# Nanobody mutations against a beta/gamma crystallin

The target is a beta/gamma crystallin from Alphaproteobacteria, possibly one domain of the full protein.

Target sequence: MRRLVTFGVALAALASGAAAQRPQANPFSAQLAKLSDLQRRAAMRRAVLDSRQYCRKVELVTHRGPYRNLDMWSVRCDRGADYGAFLGLDGSVQVRPCRDLAQLKLPPCNLPPRRR

Starting nanobody: QVQLVESGGGVVQPGRSLRLSCAASGFTVRSYLMGWYRQAPGKQRELVAYILLGSDNTRYADSVKGRFTISRDNSKNTMYLQMNSLKPEDTAVYYCARNSIDNLFKVYWGQGTQVTVSS

Here is the predicted structure of the unmutated complex.
């Protein structure tokens, strides 16, 4: 008994490589990008607080881009509290201190150095 | 109460079309980030298409771009997904979704509607 092996034309798969820049952004990141700076800071502060981590004031929010099926933002809070926020397509958010990202093999926050 | 009810799923042959509807109650579809997701057996739920808040800017997954169209009818408080040139890999349960006003990361889901593309 022999199985029929159907070889599809790989040409469509090669074309998908050119579109693999993932023009479809995470919808929550796309909505964050449309907000004002003040609204983005408020949304990110809530994300940090919901993760039971410290953030009295958000000083800076920076979009970092895709990582696997997540989309990353960096969040700078007061008193040296800096976080990576990783947004899922399902609306989940993982918030991790920037100092922990390398150990977890996650992309770095790449926030500017603090001034004295 | 926020409710989302999907309809329009079914069994169709490859190359055919279906139109999914998401009837919303308890909120106005115009005012929210709305989207369609799908989940095939044994796979993670994936984003198919969405409409950004405060605009009619639409976005699509690469696998459906050019074949699917998301739209909304504010007078009927309903969101649609027109699915053309259906393929067996489009077989999935399709869900409509809305984000929360209070938290951009909270998502309200419908119950889903099955789409099966098979000969």
């Amino acid at each position: 008994m022999r199985r029929l092996v159907t070889f599809g034309v790989a040409l469509a798969a090669l074309a998908s490589g050119a579109a693999a820049q993932r023009p479809q952004a995470n919808p929550f990141s796309a909505q964050l990008a449309k907000l004002s700076d003040l609204q983005r800071r408020a949304a990110m502060r809530r994300a940090v607080l919901d993760s039971r981590q410290y953030c009295r004031k958000v000083e800076l929010v920076t979009h970092r881009g895709p990582y696997r099926n997540l989309d990353m933002w960096s969040v700078r809070c007061d008193r040296g509290a800096d976080y990576g926020a990783f947004l899922g397509l399902d609306g989940s958010v993982q918030v991790r201190p920037c100092r922990d990202l390398a150990q977890l093999k996650l992309p770095p926050c790449n926030l500017p150095p603090r001034r004295r | 109460q926020v409710q989302l009810v999907e309809s329009g799923g079914g069994v169709v042959q490859p190359g055919r079309s279906l139109r999914l509807s998401c009837a919303a109650s308890g909120f106005t579809v115009r005012s929210y980030l709305m989207g369609w997701y799908r989940q095939a057996p044994g796979k993670q739920r994936e984003l198919v298409a969405y409409i950004l808040l405060g605009s009619d800017n639409t976005r699509y997954a690469d696998s459906v771009k050019g074949r699917f169209t998301i739209s909304r009818d504010n007078s009927k408080n309903t969101m649609y997904l027109q699915m053309n040139s259906l393929k067996p890999e489009d077989t999935a349960v399709y869900y409509c979704a809305r984000n929360s006003i209070d938290n951009l990361f909270k998502v309200y889901w419908g119950q889903g509607t099955q789409v099966t593309v098979s000969s």

The site comprises three target segments: a loop and helix from Pro23 to Leu35, a helical stretch from Ala43 to Asp50, and strands joined by a loop from Leu87 to Val93.

All structures and binding outcomes here are predictions drawn from modeled interfaces, not measurements. Numbering is sequential along each chain and follows no antibody scheme. Each round mutates the reference, the best design so far. The first reference is the starting nanobody, which has no reliable modeled position on the target.

## Round 1

Q: What does Y50E do in the binder's CDR2, where Tyr50 has no assignable contacts?

A: It underperforms in silico and is dropped. Neither design docks convincingly, so contacts cannot explain the difference.

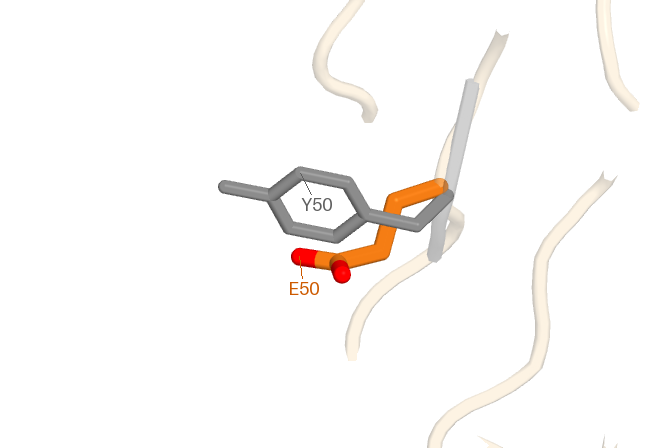
Y50E is overlaid with the old side chain gray and the new one orange; target residues, blue in close-ups, are too distant to appear. Throughout, dashed lines are the polar contacts of just the one model drawn; a bond that most other predictions lack is treated as absent in the text.

## Round 2

Q: Binder Asn57 (CDR2) and Asn103 (CDR3) also lack defined partners. How do N57Y and N103S fare together?

A: The calculation strongly favors the pair, which enters the reference. The nanobody now settles into place, with Tyr57 against target Lys34 and Ser103 making no lasting contact. The ring may offer a useful surface to lysine's hydrocarbon stem, but neither mutation can be credited alone.

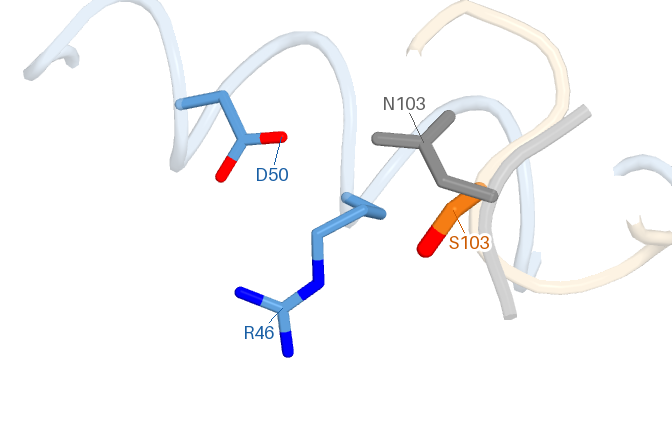
N103S is shown with target Arg46 and Asp50.

## Round 3

Q: Binder Leu33 (CDR1) touches target Pro27 and Phe28, while binder Phe105 (CDR3) meets Met44, Ala47, Leu87 and Val93. What follows from L33I with F105N?

A: The combination is predicted to be very damaging, and the reference stands. No dependable pose remains. A small polar amide probably suits the hydrophobic patch poorly, though isoleucine's different branching may also matter.

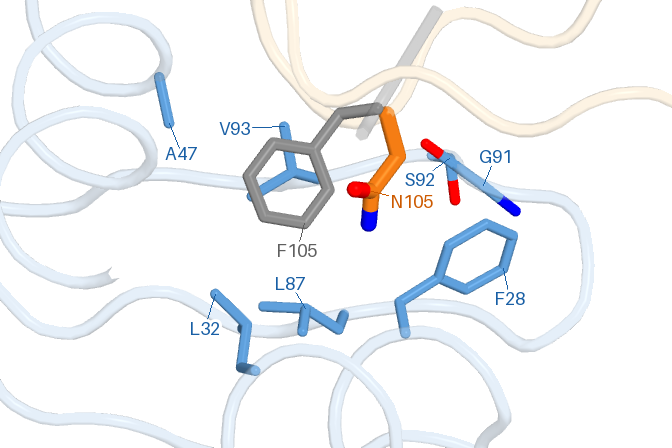
F105N is overlaid near target Phe28, Leu32, Ala47, Leu87 and Val93.

## Round 4

Q: In CDR2, Leu52 lies against target Ala30, Gln31 and Lys34, and Tyr57 shares Lys34. What happens with L52F and Y57D?

A: The variant falls far below the reference in silico and cannot be placed reliably. A bulkier residue 52 may crowd the helix, and losing the ring at 57 may cost packing.

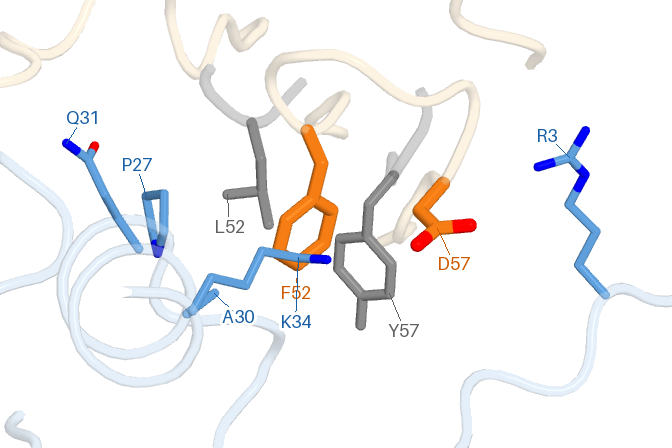
L52F and Y57D appear with target Pro27, Ala30, Gln31 and Lys34.

## Round 5

Q: In CDR3, Ile101 contacts target Leu35 and Val107 contacts target Phe28. How do I101Y and V107L compare?

A: They are predicted to be highly advantageous, and both are kept. Tyr101 has no stable partner, while Leu107 stays against Phe28. Leucine's longer reach might improve that fit, but the contacts do not reveal which mutation matters.

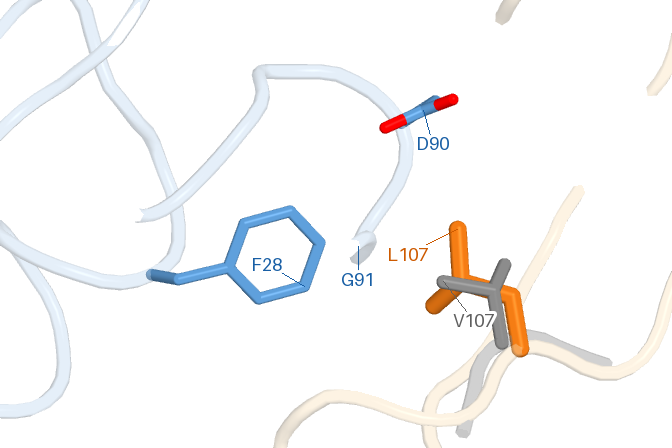
V107L is drawn with target Phe28, Asp90 and Gly91.

## Round 6

Q: Binder Ser103 now just grazes target Arg46 and Asp50. What is the effect of S103F?

A: The calculation strongly disfavors it, so serine stays. Phe103 does rest against Arg46, but a large nonpolar ring probably fits badly beside these charged residues. An added contact need not be a gain.

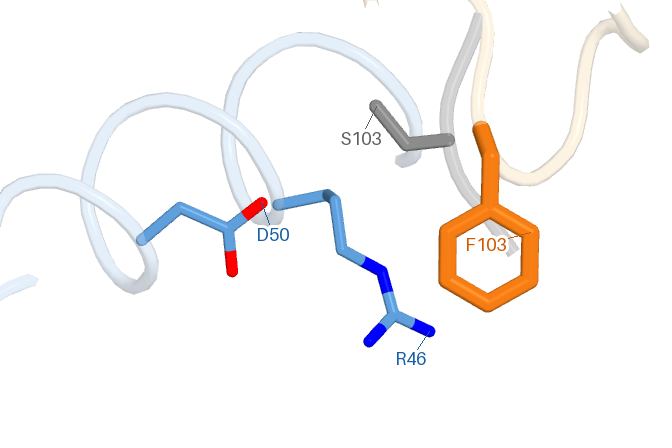
S103F appears beside target Arg46 and Asp50.

## Round 7

Q: Binder Tyr50 hydrogen-bonds to the backbone of target Gln24 and touches Asn26, Pro27 and Ala30. Binder Leu104 (CDR3) meets target Gln31 and Leu32. What do Y50K and L104Q do?

A: Together they underperform severely in silico and are discarded. The complex loses its defined arrangement. Both put flexible polar groups in place of packing surfaces, so either could be responsible.

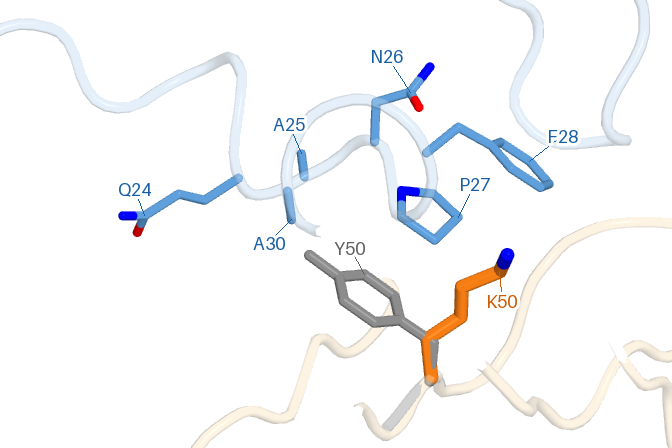
Y50K is overlaid near target Gln24, Asn26, Pro27 and Ala30.

## Round 8

Q: How does L104W alone affect the binder position that meets target Gln31 and Leu32?

A: It is predicted to be highly damaging, leaving the reference unchanged. No credible pose emerges. Tryptophan is also hydrophobic, so its size or shape is the likely problem.

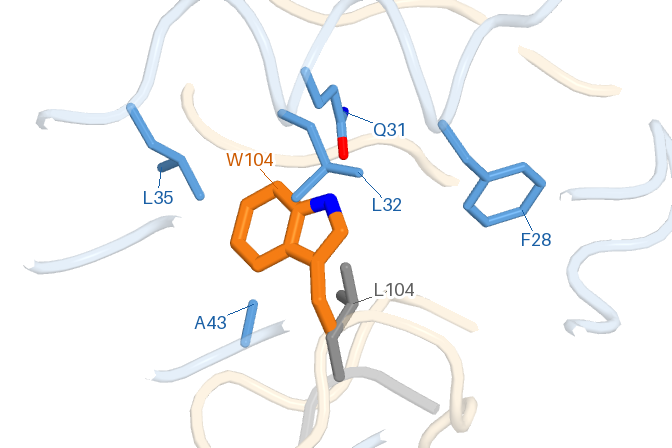
L104W is shown among target Phe28, Gln31, Leu32, Leu35 and Ala43.

## Round 9

Q: Y50H changes the binder ring that covers target Pro27 and bonds to the Gln24 backbone. How does it fare?

A: The calculation disfavors it by a wide margin, and Tyr50 remains. The variant's placement is uncertain. Histidine is shorter and more polar, and probably cannot supply both the packing and the reach of tyrosine's hydroxyl.

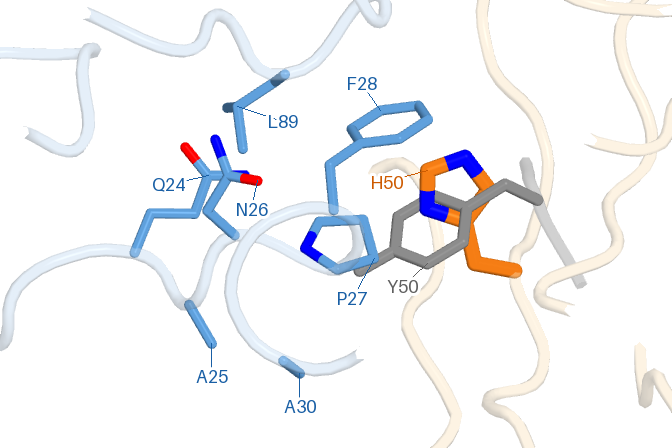
Y50H appears with target Gln24, Asn26, Pro27, Ala30 and Leu89.

## Round 10

Q: Binder Leu52 touches target Ala30, Gln31 and Lys34. Binder Phe105 now nestles among target Phe28, Leu32, Ala43, Met44, Ala47, Leu87 and Val93. What comes of L52S with F105N?

A: Heavy damage is predicted, and neither is kept. The nanobody no longer docks clearly, plausibly because both remove nonpolar surface. F105N has now featured in two large losses, each time with another mutation.

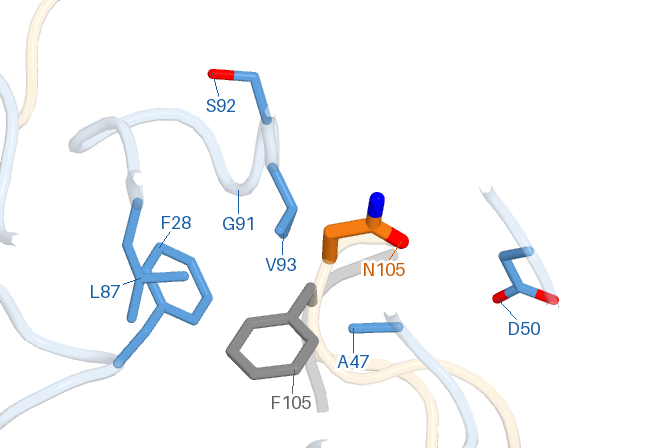
F105N is overlaid among target Phe28, Ala47, Leu87 and Val93.

## Round 11

Q: Binder Tyr57 leans on target Lys34. What does Y57D do by itself?

A: It underperforms the reference in silico and is set aside. Asp57 still touches Lys34 and adds a salt bridge, but binder Leu33 loses target Pro27, and binder Leu53 stops packing against target Gln31. The charge pair apparently fails to repay the lost packing. Since the pose survives here, L52F becomes more suspect in round 4, although that reference differs.

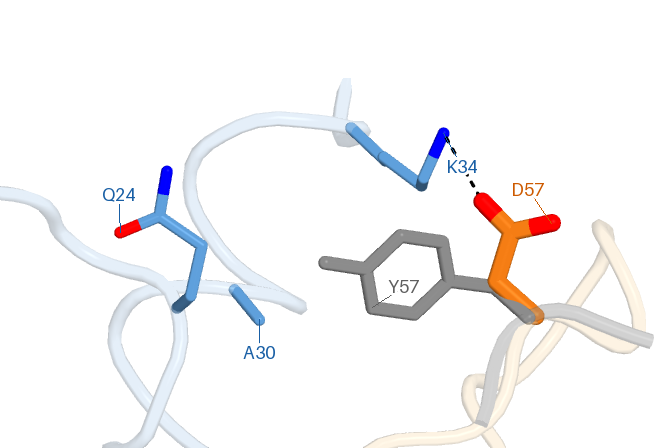
Y57D is drawn with target Gln24, Ala30 and Lys34.

## Round 12

Q: Binder Tyr50 engages target Gln24, Asn26, Pro27 and Ala30, and binder Leu107 touches Phe28. What results from Y50R with L107I?

A: The pair is sharply disfavored by the calculation, so the reference holds. No trustworthy pose is found. Every replacement of Tyr50 so far accompanies a loss, suggesting a need for its ring and hydroxyl, though L107I may contribute.

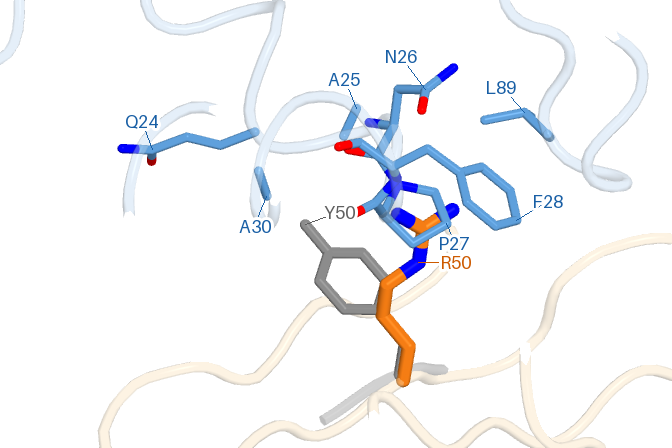
Y50R is overlaid beside target Gln24, Asn26, Pro27 and Ala30.

## Round 13

Q: Binder Leu33 sits against target Pro27 and Phe28, and binder Phe105 occupies the patch around target Leu87. How do L33V and F105L perform?

A: They underperform greatly in silico and are dropped. The model gives no settled interface. Both side chains stay hydrophobic but shrink, so filling the space probably matters at one or both positions.

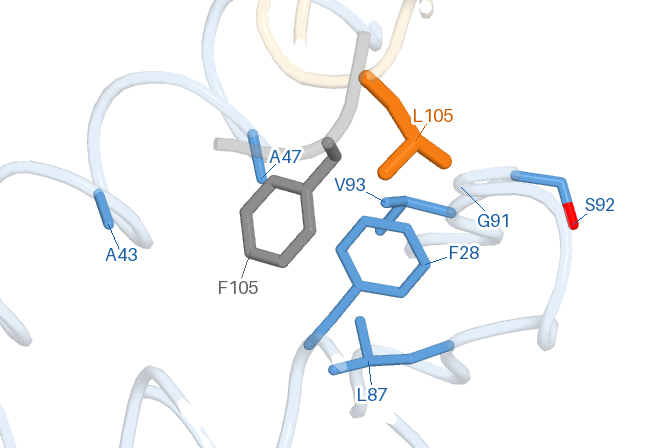
F105L is overlaid with target Phe28, Ala43, Ala47, Leu87 and Val93.

## Round 14

Q: Binder Leu52 contacts target Ala30, Gln31 and Lys34, whereas Asp102 in CDR3 only brushes target Arg46. What about L52F with D102Y?

A: This is predicted to be very damaging, and the reference is retained. Placement becomes unreliable, as in the other L52F variant. Crowding at 52 would explain both, but D102Y cannot be excluded.

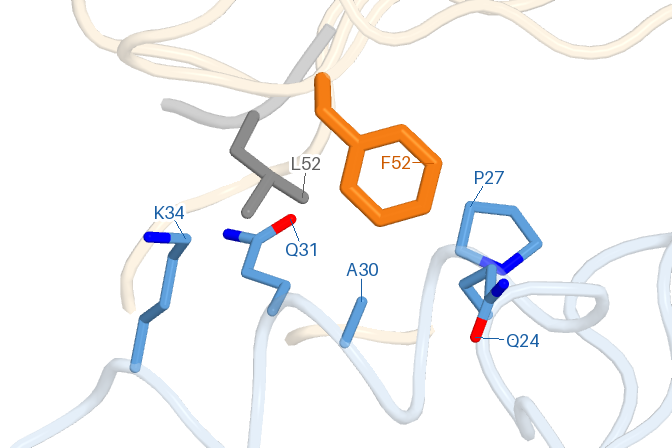
L52F appears with target Gln24, Pro27, Ala30, Gln31 and Lys34.

## Round 15

Q: Binder Ser103 lightly touches target Arg46 and Asp50, and binder Leu104 meets Gln31 and Leu32. What do S103N and L104I bring?

A: The variant outperforms the reference in silico and replaces it. Asn103, the starting residue, lies against Arg46 and hydrogen-bonds to Asp50, while Ile104 keeps both partners and adds target Ala43.

Elsewhere, binder Tyr32 gains target Gln31 and Leu35, and binder Asn99 hydrogen-bonds to Gln31. Binder Leu53 loses its packing and backbone hydrogen bond with Gln31, and Phe105 loses target Met44. CDR3 may seat better overall, with each mutation's share unresolved.

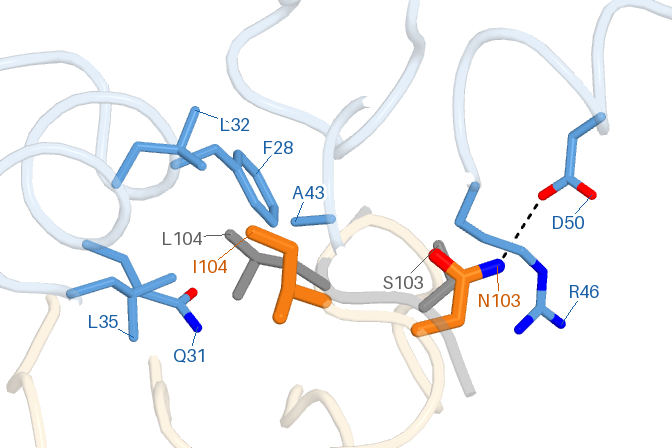
S103N and L104I are shown with target Gln31, Leu32, Ala43, Arg46 and Asp50.

## Round 16

Q: Binder Asn103 contacts target Arg46 and hydrogen-bonds to Asp50. How does N103D fare?

A: The calculation favors it, and it joins the reference. Asp103 stays against Arg46 but sits near the like charge of Asp50. Binder Leu53 regains target Gln31, binder Tyr32 loses Gln31 and Leu35, and binder Tyr57 leaves Lys34. Attraction to arginine may outweigh the repulsion, though the contacts do not clearly explain the gain.

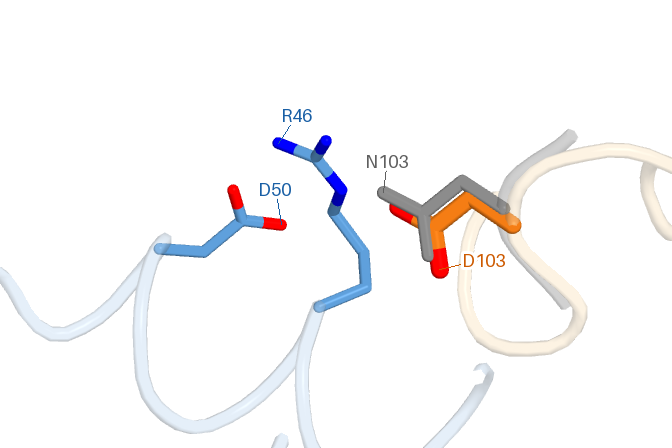
N103D is drawn beside target Arg46 and Asp50.

## What the target wants from a binder

The best design carries N57Y, I101Y, N103D, L104I and V107L. It far outperforms the start in silico and has a confidently predicted interface.

Final sequence: QVQLVESGGGVVQPGRSLRLSCAASGFTVRSYLMGWYRQAPGKQRELVAYILLGSDYTRYADSVKGRFTISRDNSKNTMYLQMNSLKPEDTAVYYCARNSYDDIFKLYWGQGTQVTVSS

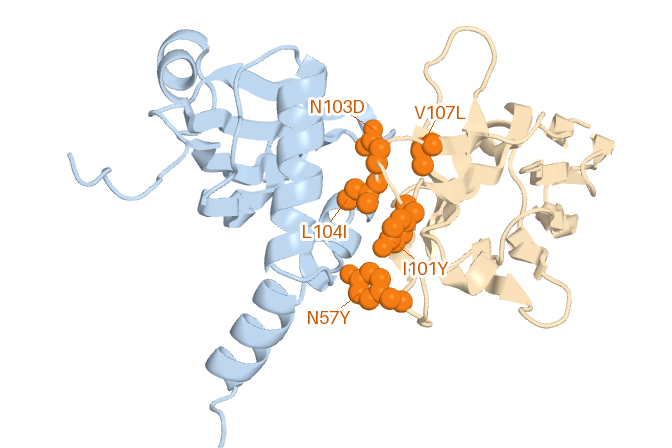
The final complex shows the target in pale blue and the binder in pale orange, with side chains that differ from the start as orange spheres.

The predictions favor a closely fitted hydrophobic center. Binder Phe105 spans the target's helices and strands, Leu33 and Leu107 meet target Phe28, and Leu52 and Ile104 supply medium aliphatic side chains around target Gln31. Most of these preferences rest on paired mutations.

Around that center, they favor tyrosines at binder positions 50 and 57, both hydrogen-bonded to the target's Gln24 backbone in the final model, and a small polar residue at 103, with aspartate ahead of asparagine. Untested supporting contacts include framework Tyr37 and Leu47 with target Leu89, and binder Asn99 with target Gln31.

The calculations argue against replacing Tyr50, or placing aspartate at 57, phenylalanine at 103 or tryptophan at 104. Less directly, they disfavor shrinking Leu33 or Phe105, resizing Leu52, and putting polar side chains into the hydrophobic center.